The binder covered a largely hydrophobic surface of a PRC-barrel domain-containing protein from Rhodobacterales. This surface combined the target's helical N-terminal region with neighboring strands and loops, and had charged residues along its edges.

Target sequence: MKKLMIAAMFAPLAGMAFAQTADISSYTELDDVRVIGSDGQRIGEIEEVLIDSTGMPAALVVEVEDGFLDLGDKEVVITMDALTWENGHYTTTMTPDEMNALPVWDD

Starting binder sequence: PERIFAAYLIASSKLIKRGEREGAFSPEEVREYRAFLRELAGAPFSPETLQAARAFYLFLLSQYREGMRELRRRNQ

In silico complex, binder last:
């Protein structure tokens, strides 16, 4: 039953997505998606995507890299408007002061 | 719009993992959901694939809630 629901839901896309050869060499693991600063430093990894009541992604919960500022091992909330998607990761132009002011995700 | 597409894919990945961990999804469902997610993540970005990513996430959320409701009923 669930297999039929998935197939019916995506049948219109099968010709578009599956007719093209996927470039798996550029595929990024979704479990290891990172957030990168504008200068290329690794800020952290995504722990959660926060979805608003309309079903839209609104923010990311990011576990901050050990040793990044004084935020190591904390999880912070970054709104989607502060992020861009580039080459398999998110990038932000936030400054260290802005990063230090981010809300900490509690639990 | 690519950041939103990626966000739906990432949210779906984490929801599959949560459903597996909590027992809301069977091992067969997890394999099927992950396989479809991998193919969707390899598809070119387009308005159509964005809507597919959103639809898949909402489908997973519905299935997760149903699975959790079933588990809670069994544990009563």
């Amino acid at each position: 039953m669930k297999k039929l629901m998935i197939a019916a839901m995506f049948a219109p896309l099968a010709g578009m997505a599956f007719a093209q050869t996927a470039d798996i060499s550029s595929y990024t693991e979704l479990d290891d998606v990172r957030v990168i600063g504008s200068d290329g430093q690794r800020i952290g990894e995504i722990e959660e995507v926060l979805i608003d009541s309309t079903g839209m992604p609104a923010a990311l919960v990011v576990e901050v890299e050990d040793g990044f500022l004084d935020l190591g091992d904390k999880e912070v909330v970054i709104t989607m408007d502060a992020l861009t998607w580039e080459n398999g990761h998110y990038t932000t132009t936030m400054t260290p002061d802005e990063m230090n002011a981010l809300p900490v995700w509690d639990d | 719009p690519e950041r939103i597409f990626a966000a739906y894919l990432i949210a779906s990945s984490k929801l599959i993992k949560r459903g597996e961990r909590e027992g809301a999804f069977s091992p067969e469902e997890v394999r099927e959901y992950r396989a479809f997610l991998r193919e969707l993540a390899g598809a070119p970005f387009s308005p159509e694939t964005l809507q597919a990513a959103r639809a898949f996430y909402l489908f997973l959320l519905s299935q997760y809630r149903e699975g959790m409701r079933e588990l809670r009923r069994r544990n009563q």

The binder was a 76-residue minibinder that met the target with three helices. Each candidate carried one mutation and was compared with the parent sequence, the best design up to that point, which it replaced only if it scored above it. All structures and outcomes were computed, and none was confirmed by experiment.

## Candidate 1: A6P

A6P was computed to be favorable and was carried into the parent sequence. Binder Ala6, near the start of helix 1, had rested against target Trp85, and proline kept that contact while binder Glu2 lost its own with the same tryptophan. The contacts alone did not explain the gain. Proline is often accommodated near the beginning of a helix, and its compact ring may have suited the flat indole face.

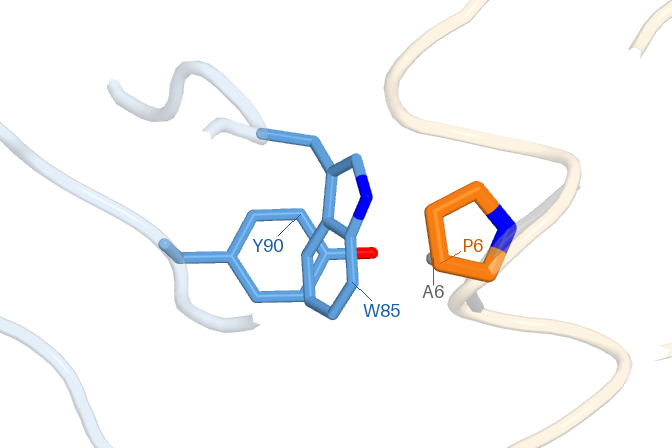
A6P is shown with target Trp85 and Tyr90, with the old side chain in gray, the new one in orange and target residues in blue. These views use one predicted model apiece and draw its polar contacts as dashes; the description keeps to bonds found in a majority of the models.

## Candidate 2: L9E

Predicted affinity was far lower with L9E. Leu9, in binder helix 1, had made a hydrophobic contact with target Leu30, and glutamate still reached that residue. Binder Ile10 also came against Leu30, while binder Phe59 lost target Met5. The likely cost was a carboxylate placed against a nonpolar side chain, where it would shed water without finding a polar partner.

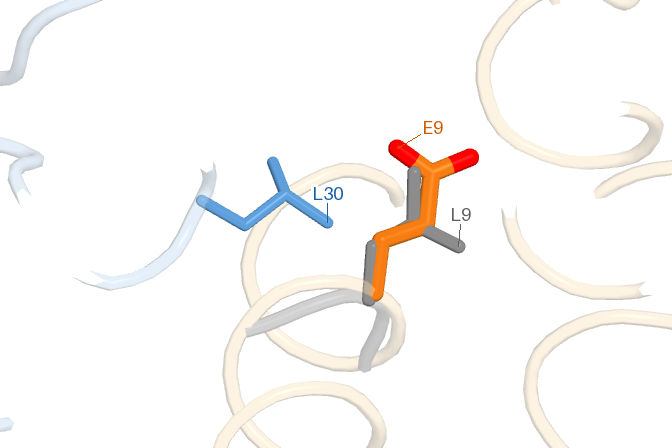
L9E is shown beside target Leu30.

## Candidate 3: P6R

P6R scored below the parent sequence. Arginine lay against target Trp85 as proline had, and binder Glu2 regained its contact there. Elsewhere, binder Ile4, Glu29 and Phe36 lost contact with target Met56, Lys2 and Leu13, respectively. Arginine can stack on aromatic rings, but here a long, flexible, charged side chain appeared to fit less well than the compact proline.

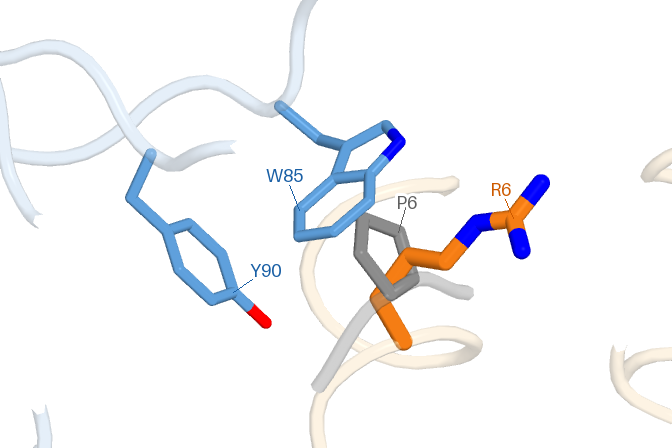
P6R is shown with target Trp85 and Tyr90.

## Candidate 4: L37F

L37F was predicted to be tolerated, with no clear gain. In binder helix 2, phenylalanine took over the contact of Leu37 with target Leu30. Binder Ile10 and Ala43 picked up target Leu30 and Phe18, respectively, and binder Thr49 lost target Met16. The site seemed to have room for an aromatic ring without rewarding the extra bulk.

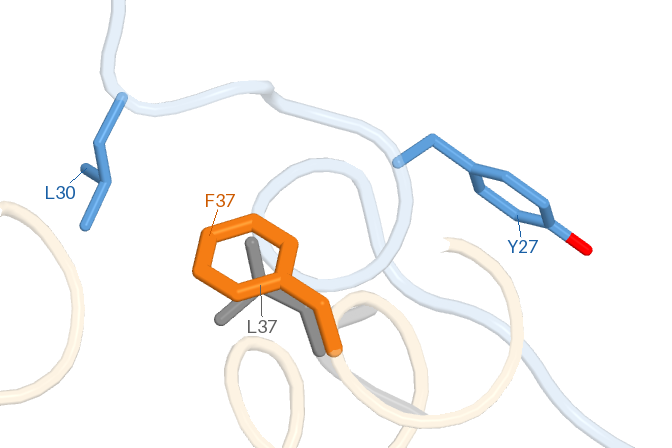
L37F is shown with target Tyr27 and Leu30.

## Candidate 5: L37M

With L37M, predicted affinity was essentially unchanged. Methionine lay against target Tyr27 instead of Leu30, which gained a contact with binder Ile10. Binder Glu29 and Gln63 lost interactions with target Lys2, and binder Phe59 lost target Met5. Together with the phenylalanine result, this suggested that position 37 accepted hydrophobic side chains of varied shape.

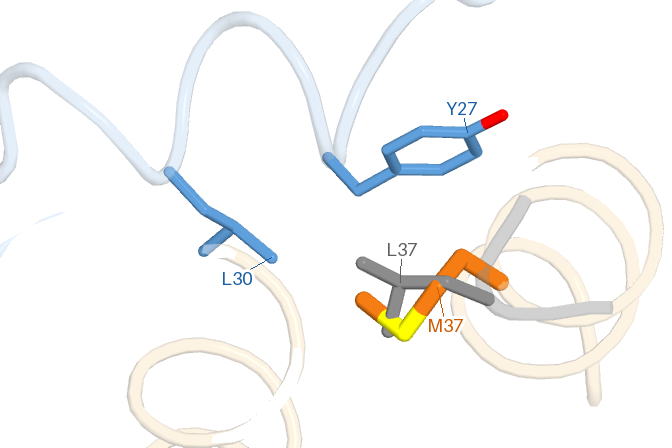
L37M is shown with target Tyr27 and Leu30.

## Candidate 6: E39P

E39P scored level with the parent sequence. Glu39, in binder helix 2, had no persistent contact with the target, and proline only grazed target Gln20. Proline can distort a helix, but no penalty was evident, perhaps because this position contributed little to the interface.

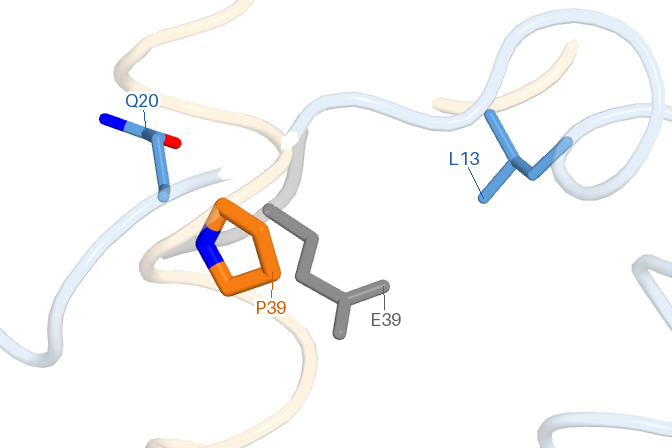
E39P is shown with target Leu13 and Gln20.

## Candidate 7: Q63S

Q63S was computed to be neutral. Gln63, in binder helix 3, had formed a hydrogen bond to target Lys2, which the shorter serine hardly reached. The bond therefore seemed dispensable, as is common for flexible polar side chains that water can satisfy equally well.

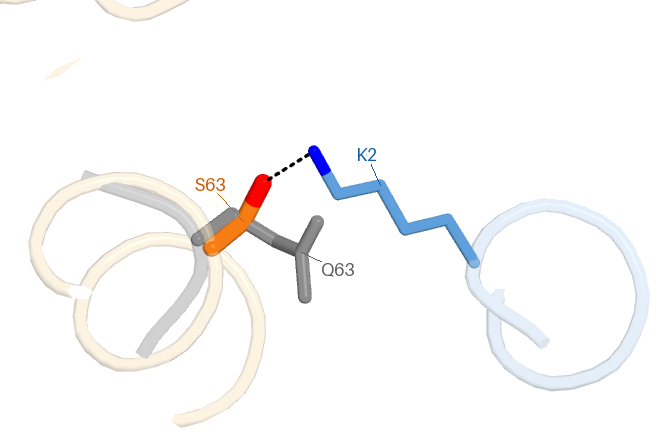
Q63S is shown beside target Lys2.

## Candidate 8: Y33M

Y33M left predicted affinity about where it was. Tyr33, in binder helix 2, had leaned on target Ile6, and methionine made only marginal contact there. Binder Lys17 also lost its contact with target Asp31, and binder Gln63 its hydrogen bond to target Lys2. The aromatic ring did not appear to be essential on this side of the target's N-terminal helix.

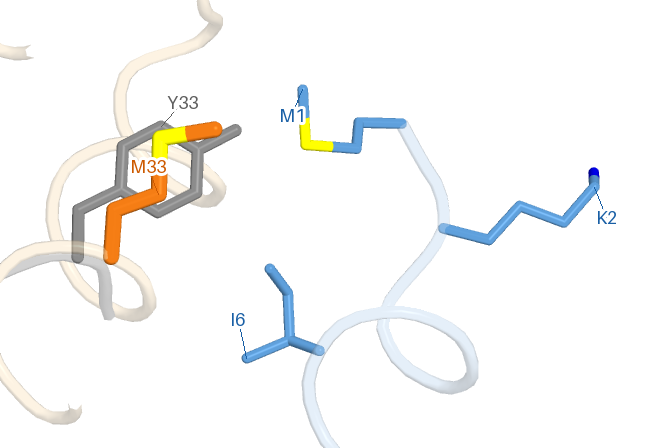
Y33M is shown with target Met1, Lys2 and Ile6.

## Candidate 9: R54E

R54E was computed to be unfavorable. Arg54, in binder helix 3, had formed a hydrogen bond to the backbone of target Thr54, whereas glutamate made no lasting contact. On the same target loop, Met56 lost binder Ile4 and Gly55 lost its packing with binder Tyr8. A new hydrogen bond from binder Lys14 to the backbone of target Glu47 did not compensate. Glutamate is shorter than arginine and cannot donate to a backbone carbonyl, which probably loosened the hold on this loop.

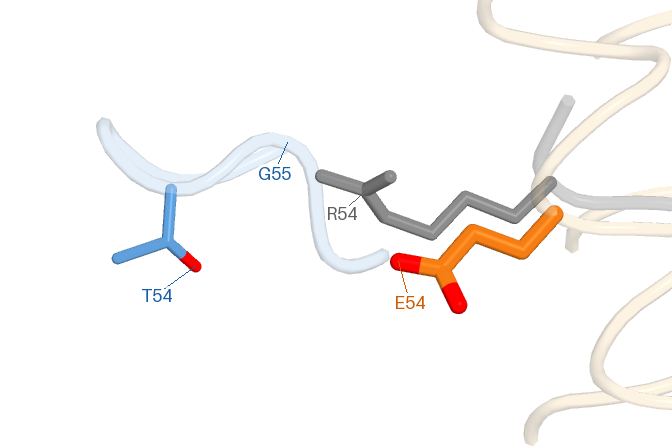
R54E is shown with target Thr54 and Gly55.

## Candidate 10: R18S

R18S was predicted to be tolerated, though not advantageous. Arg18, in binder helix 1, had formed a salt bridge with target Glu48, and serine had no steady partner on the target. Binder Phe59 also lost target Met5. Unlike Arg54, this arginine seemed to add little, possibly because its ion pair lay at the solvated edge of the interface.

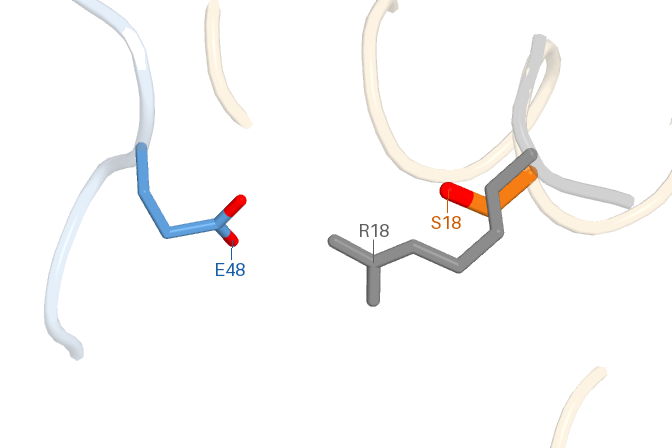
R18S is shown beside target Glu48.

## Candidate 11: E48Q

Predicted affinity was similar for E48Q and the parent sequence. Binder Glu48, in helix 3, had lain against target Met16, and glutamine did the same. Binder Lys14 gained a hydrogen bond to the backbone of target Glu47. Glutamate and glutamine are nearly identical in shape, so the contact with methionine probably did not depend on charge.

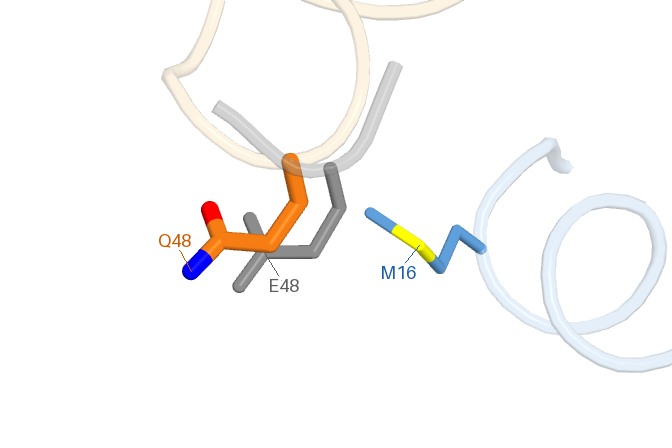
E48Q is shown beside target Met16.

## Candidate 12: Y8L

Y8L scored about the same as the parent sequence. Tyr8, in binder helix 1, had covered target Gly55 and Pro57 and hydrogen-bonded to the Gly55 backbone, while leucine kept only the Pro57 contact. Binder Ala7 gained target Met80, and binder Ile4 and Glu48 lost target Met56 and Met16, respectively. Nonpolar cover of Pro57 appeared to be sufficient at this position.

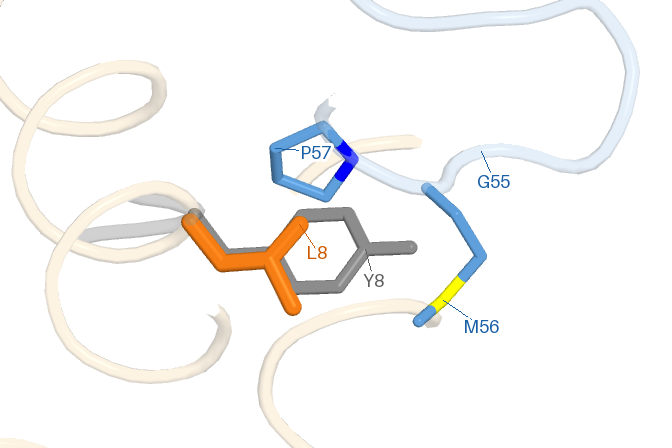
Y8L is shown with target Gly55, Met56 and Pro57.

## Candidate 13: L40R

L40R had no clear effect on predicted affinity. Leu40, in binder helix 2, had contacted target Leu13, and arginine settled against target Phe10 instead. Binder Lys14 lost its packing against target Ile46, and binder Glu48 and Thr49 both lost target Met16. The long aliphatic stem of arginine may have stood in for leucine while leaving its charged tip in solvent.

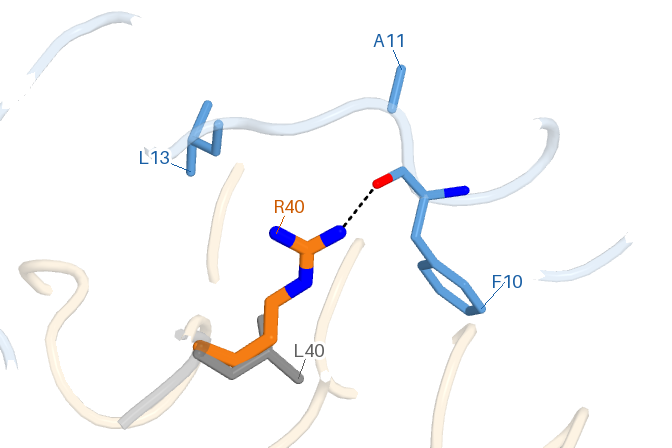
L40R is shown with target Phe10, Ala11 and Leu13.

## Candidate 14: G42L

G42L was computed to be neither favorable nor unfavorable. Gly42, in binder helix 2, only brushed target Gln20 and Thr21, and leucine did no more. Binder Glu48 lost target Met16, and binder Gln63 lost its hydrogen bond to target Lys2. The added hydrophobic bulk apparently found no pocket to fill.

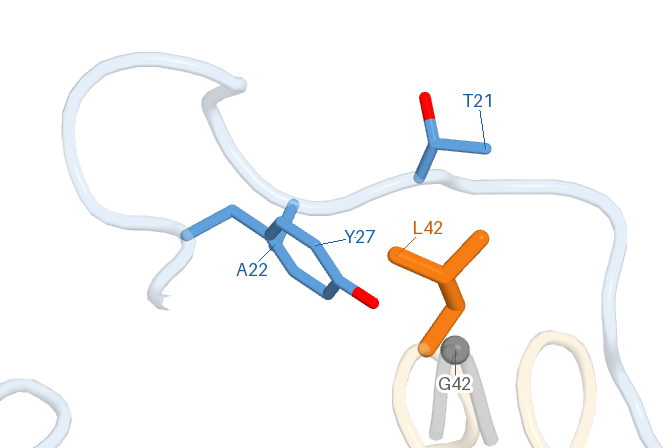
G42L is shown with target Thr21, Ala22 and Tyr27.

## Candidate 15: L9D

L9D was predicted to be severely damaging. Aspartate did not maintain the contact that binder Leu9 had made with target Leu30. Binder Lys14, Lys17 and Phe36 also lost packing against target Ile46, Asp31 and Leu13, respectively. Both acidic replacements at position 9 thus carried a large penalty, whether or not they reached Leu30, which pointed to negative charge in a hydrophobic site as the shared cause. The poor helix propensity of aspartate may have added to it.

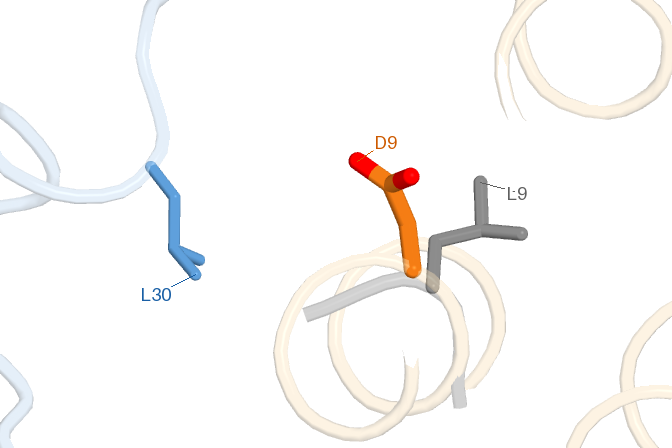
L9D is shown beside target Leu30.

## Candidate 16: R3N

R3N was predicted to be advantageous and joined A6P in the parent sequence. At the start of binder helix 1, Arg3 had hydrogen-bonded to the backbone of target Met80, Asp81 and Leu83. Asparagine gave up the Asp81 bond but kept the others, along with the packing against Met80 and the bond from its own backbone to target Tyr90. No new contact accounted for the gain. The short amide may have held the same backbone groups at a lower cost in flexibility and desolvation.

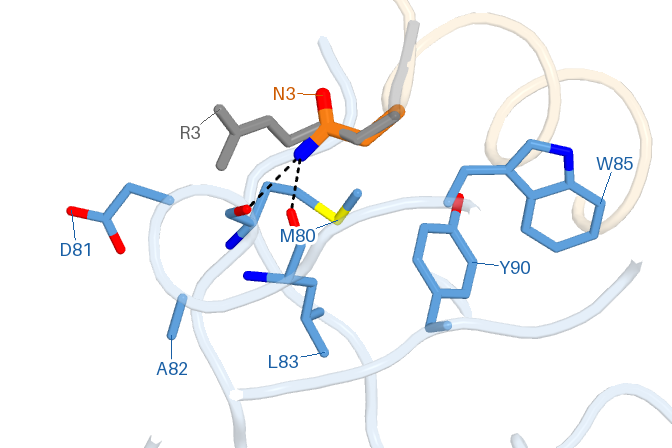
R3N is shown with target Met80, Asp81, Ala82, Leu83, Trp85 and Tyr90.

## Candidate 17: E39T

E39T scored on a par with the updated parent sequence. In that parent, binder Glu39 lay against target Phe18, whereas threonine only skimmed target Ala17. Binder Ala52 gained target Phe10, and binder Phe36 lost target Leu13. As with proline earlier, the result suggested that little depended on the side chain at position 39.

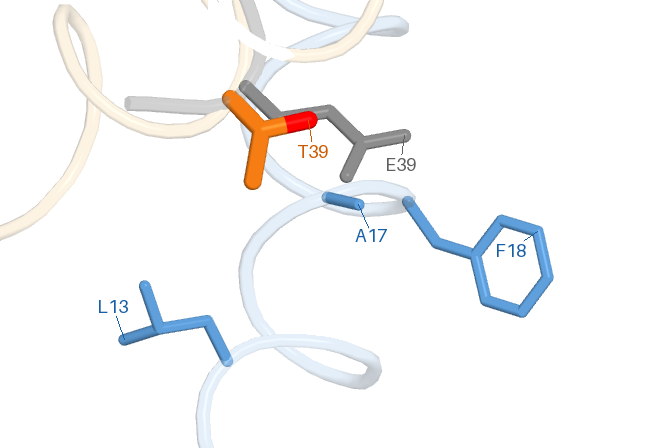
E39T is shown with target Leu13, Ala17 and Phe18.

## Candidate 18: Y33M

Y33M, now on the R3N/A6P background, was again computed to be neutral. This time methionine preserved the contact that binder Tyr33 had made with target Ile6. The similar outcome on both backgrounds suggested that neither the aromatic ring nor the closeness of this contact mattered much.

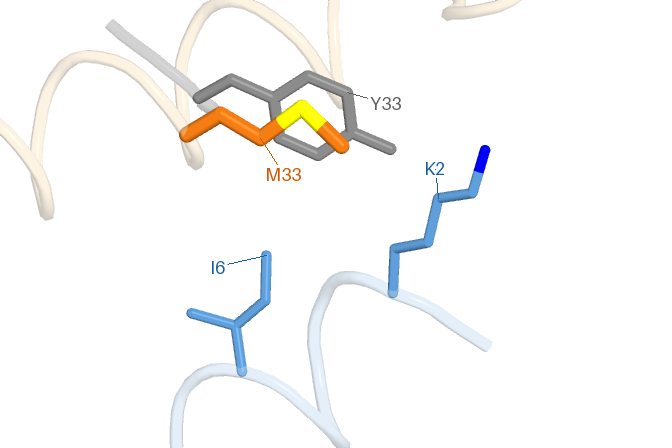
Y33M is shown with target Lys2 and Ile6.

## Final design and interface preferences

The best design overall was R3N/A6P. It scored far above the starting binder, and its interface was predicted with confidence.

Final binder sequence: PENIFPAYLIASSKLIKRGEREGAFSPEEVREYRAFLRELAGAPFSPETLQAARAFYLFLLSQYREGMRELRRRNQ

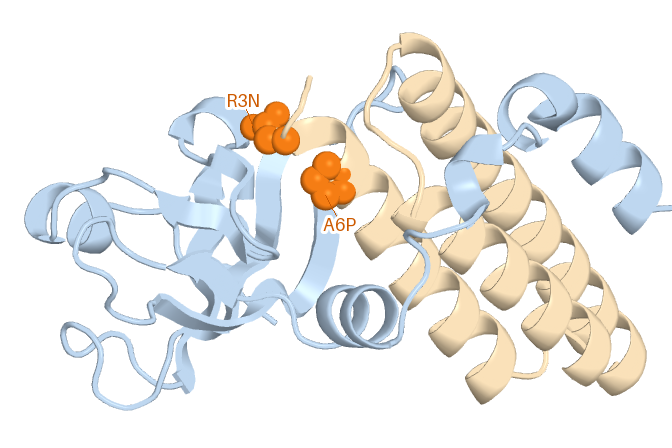
The whole final complex is shown with the target in pale blue, the binder in pale orange and the side chains changed by R3N/A6P as orange spheres.

The predictions favored a binder anchored by helix 1. They preferred a short polar asparagine at position 3, bonding to the backbone of target Met80 and Leu83, and a compact proline at position 6 against target Trp85. Hydrophobic leucine was favored at position 9 against target Leu30. In helix 3, they favored arginine at position 54, a long hydrogen-bond donor that reached the backbone of target Thr54.

Other modelled contacts were not tested by mutation. Binder Ile4, Ala7, Ile10 and Ala11 covered the nonpolar surface formed by target Val33, Ile46, Val49, Met56, Pro57 and Met80, and binder Lys14 bonded to the backbone of target Ile46 and Glu47. Binder Phe36, Phe56 and Phe59 lined the target's N-terminal helix, while binder Glu28, Glu29 and Glu32 paired with its Lys2 and Lys3.

Binder positions 8, 33 and 37 accepted other hydrophobic side chains, and the mutations tried at 18, 39, 40, 42, 48 and 63 made little predicted difference. The predictions argued most strongly against an acidic residue at position 9, and also against glutamate at position 54 and arginine in place of proline at position 6.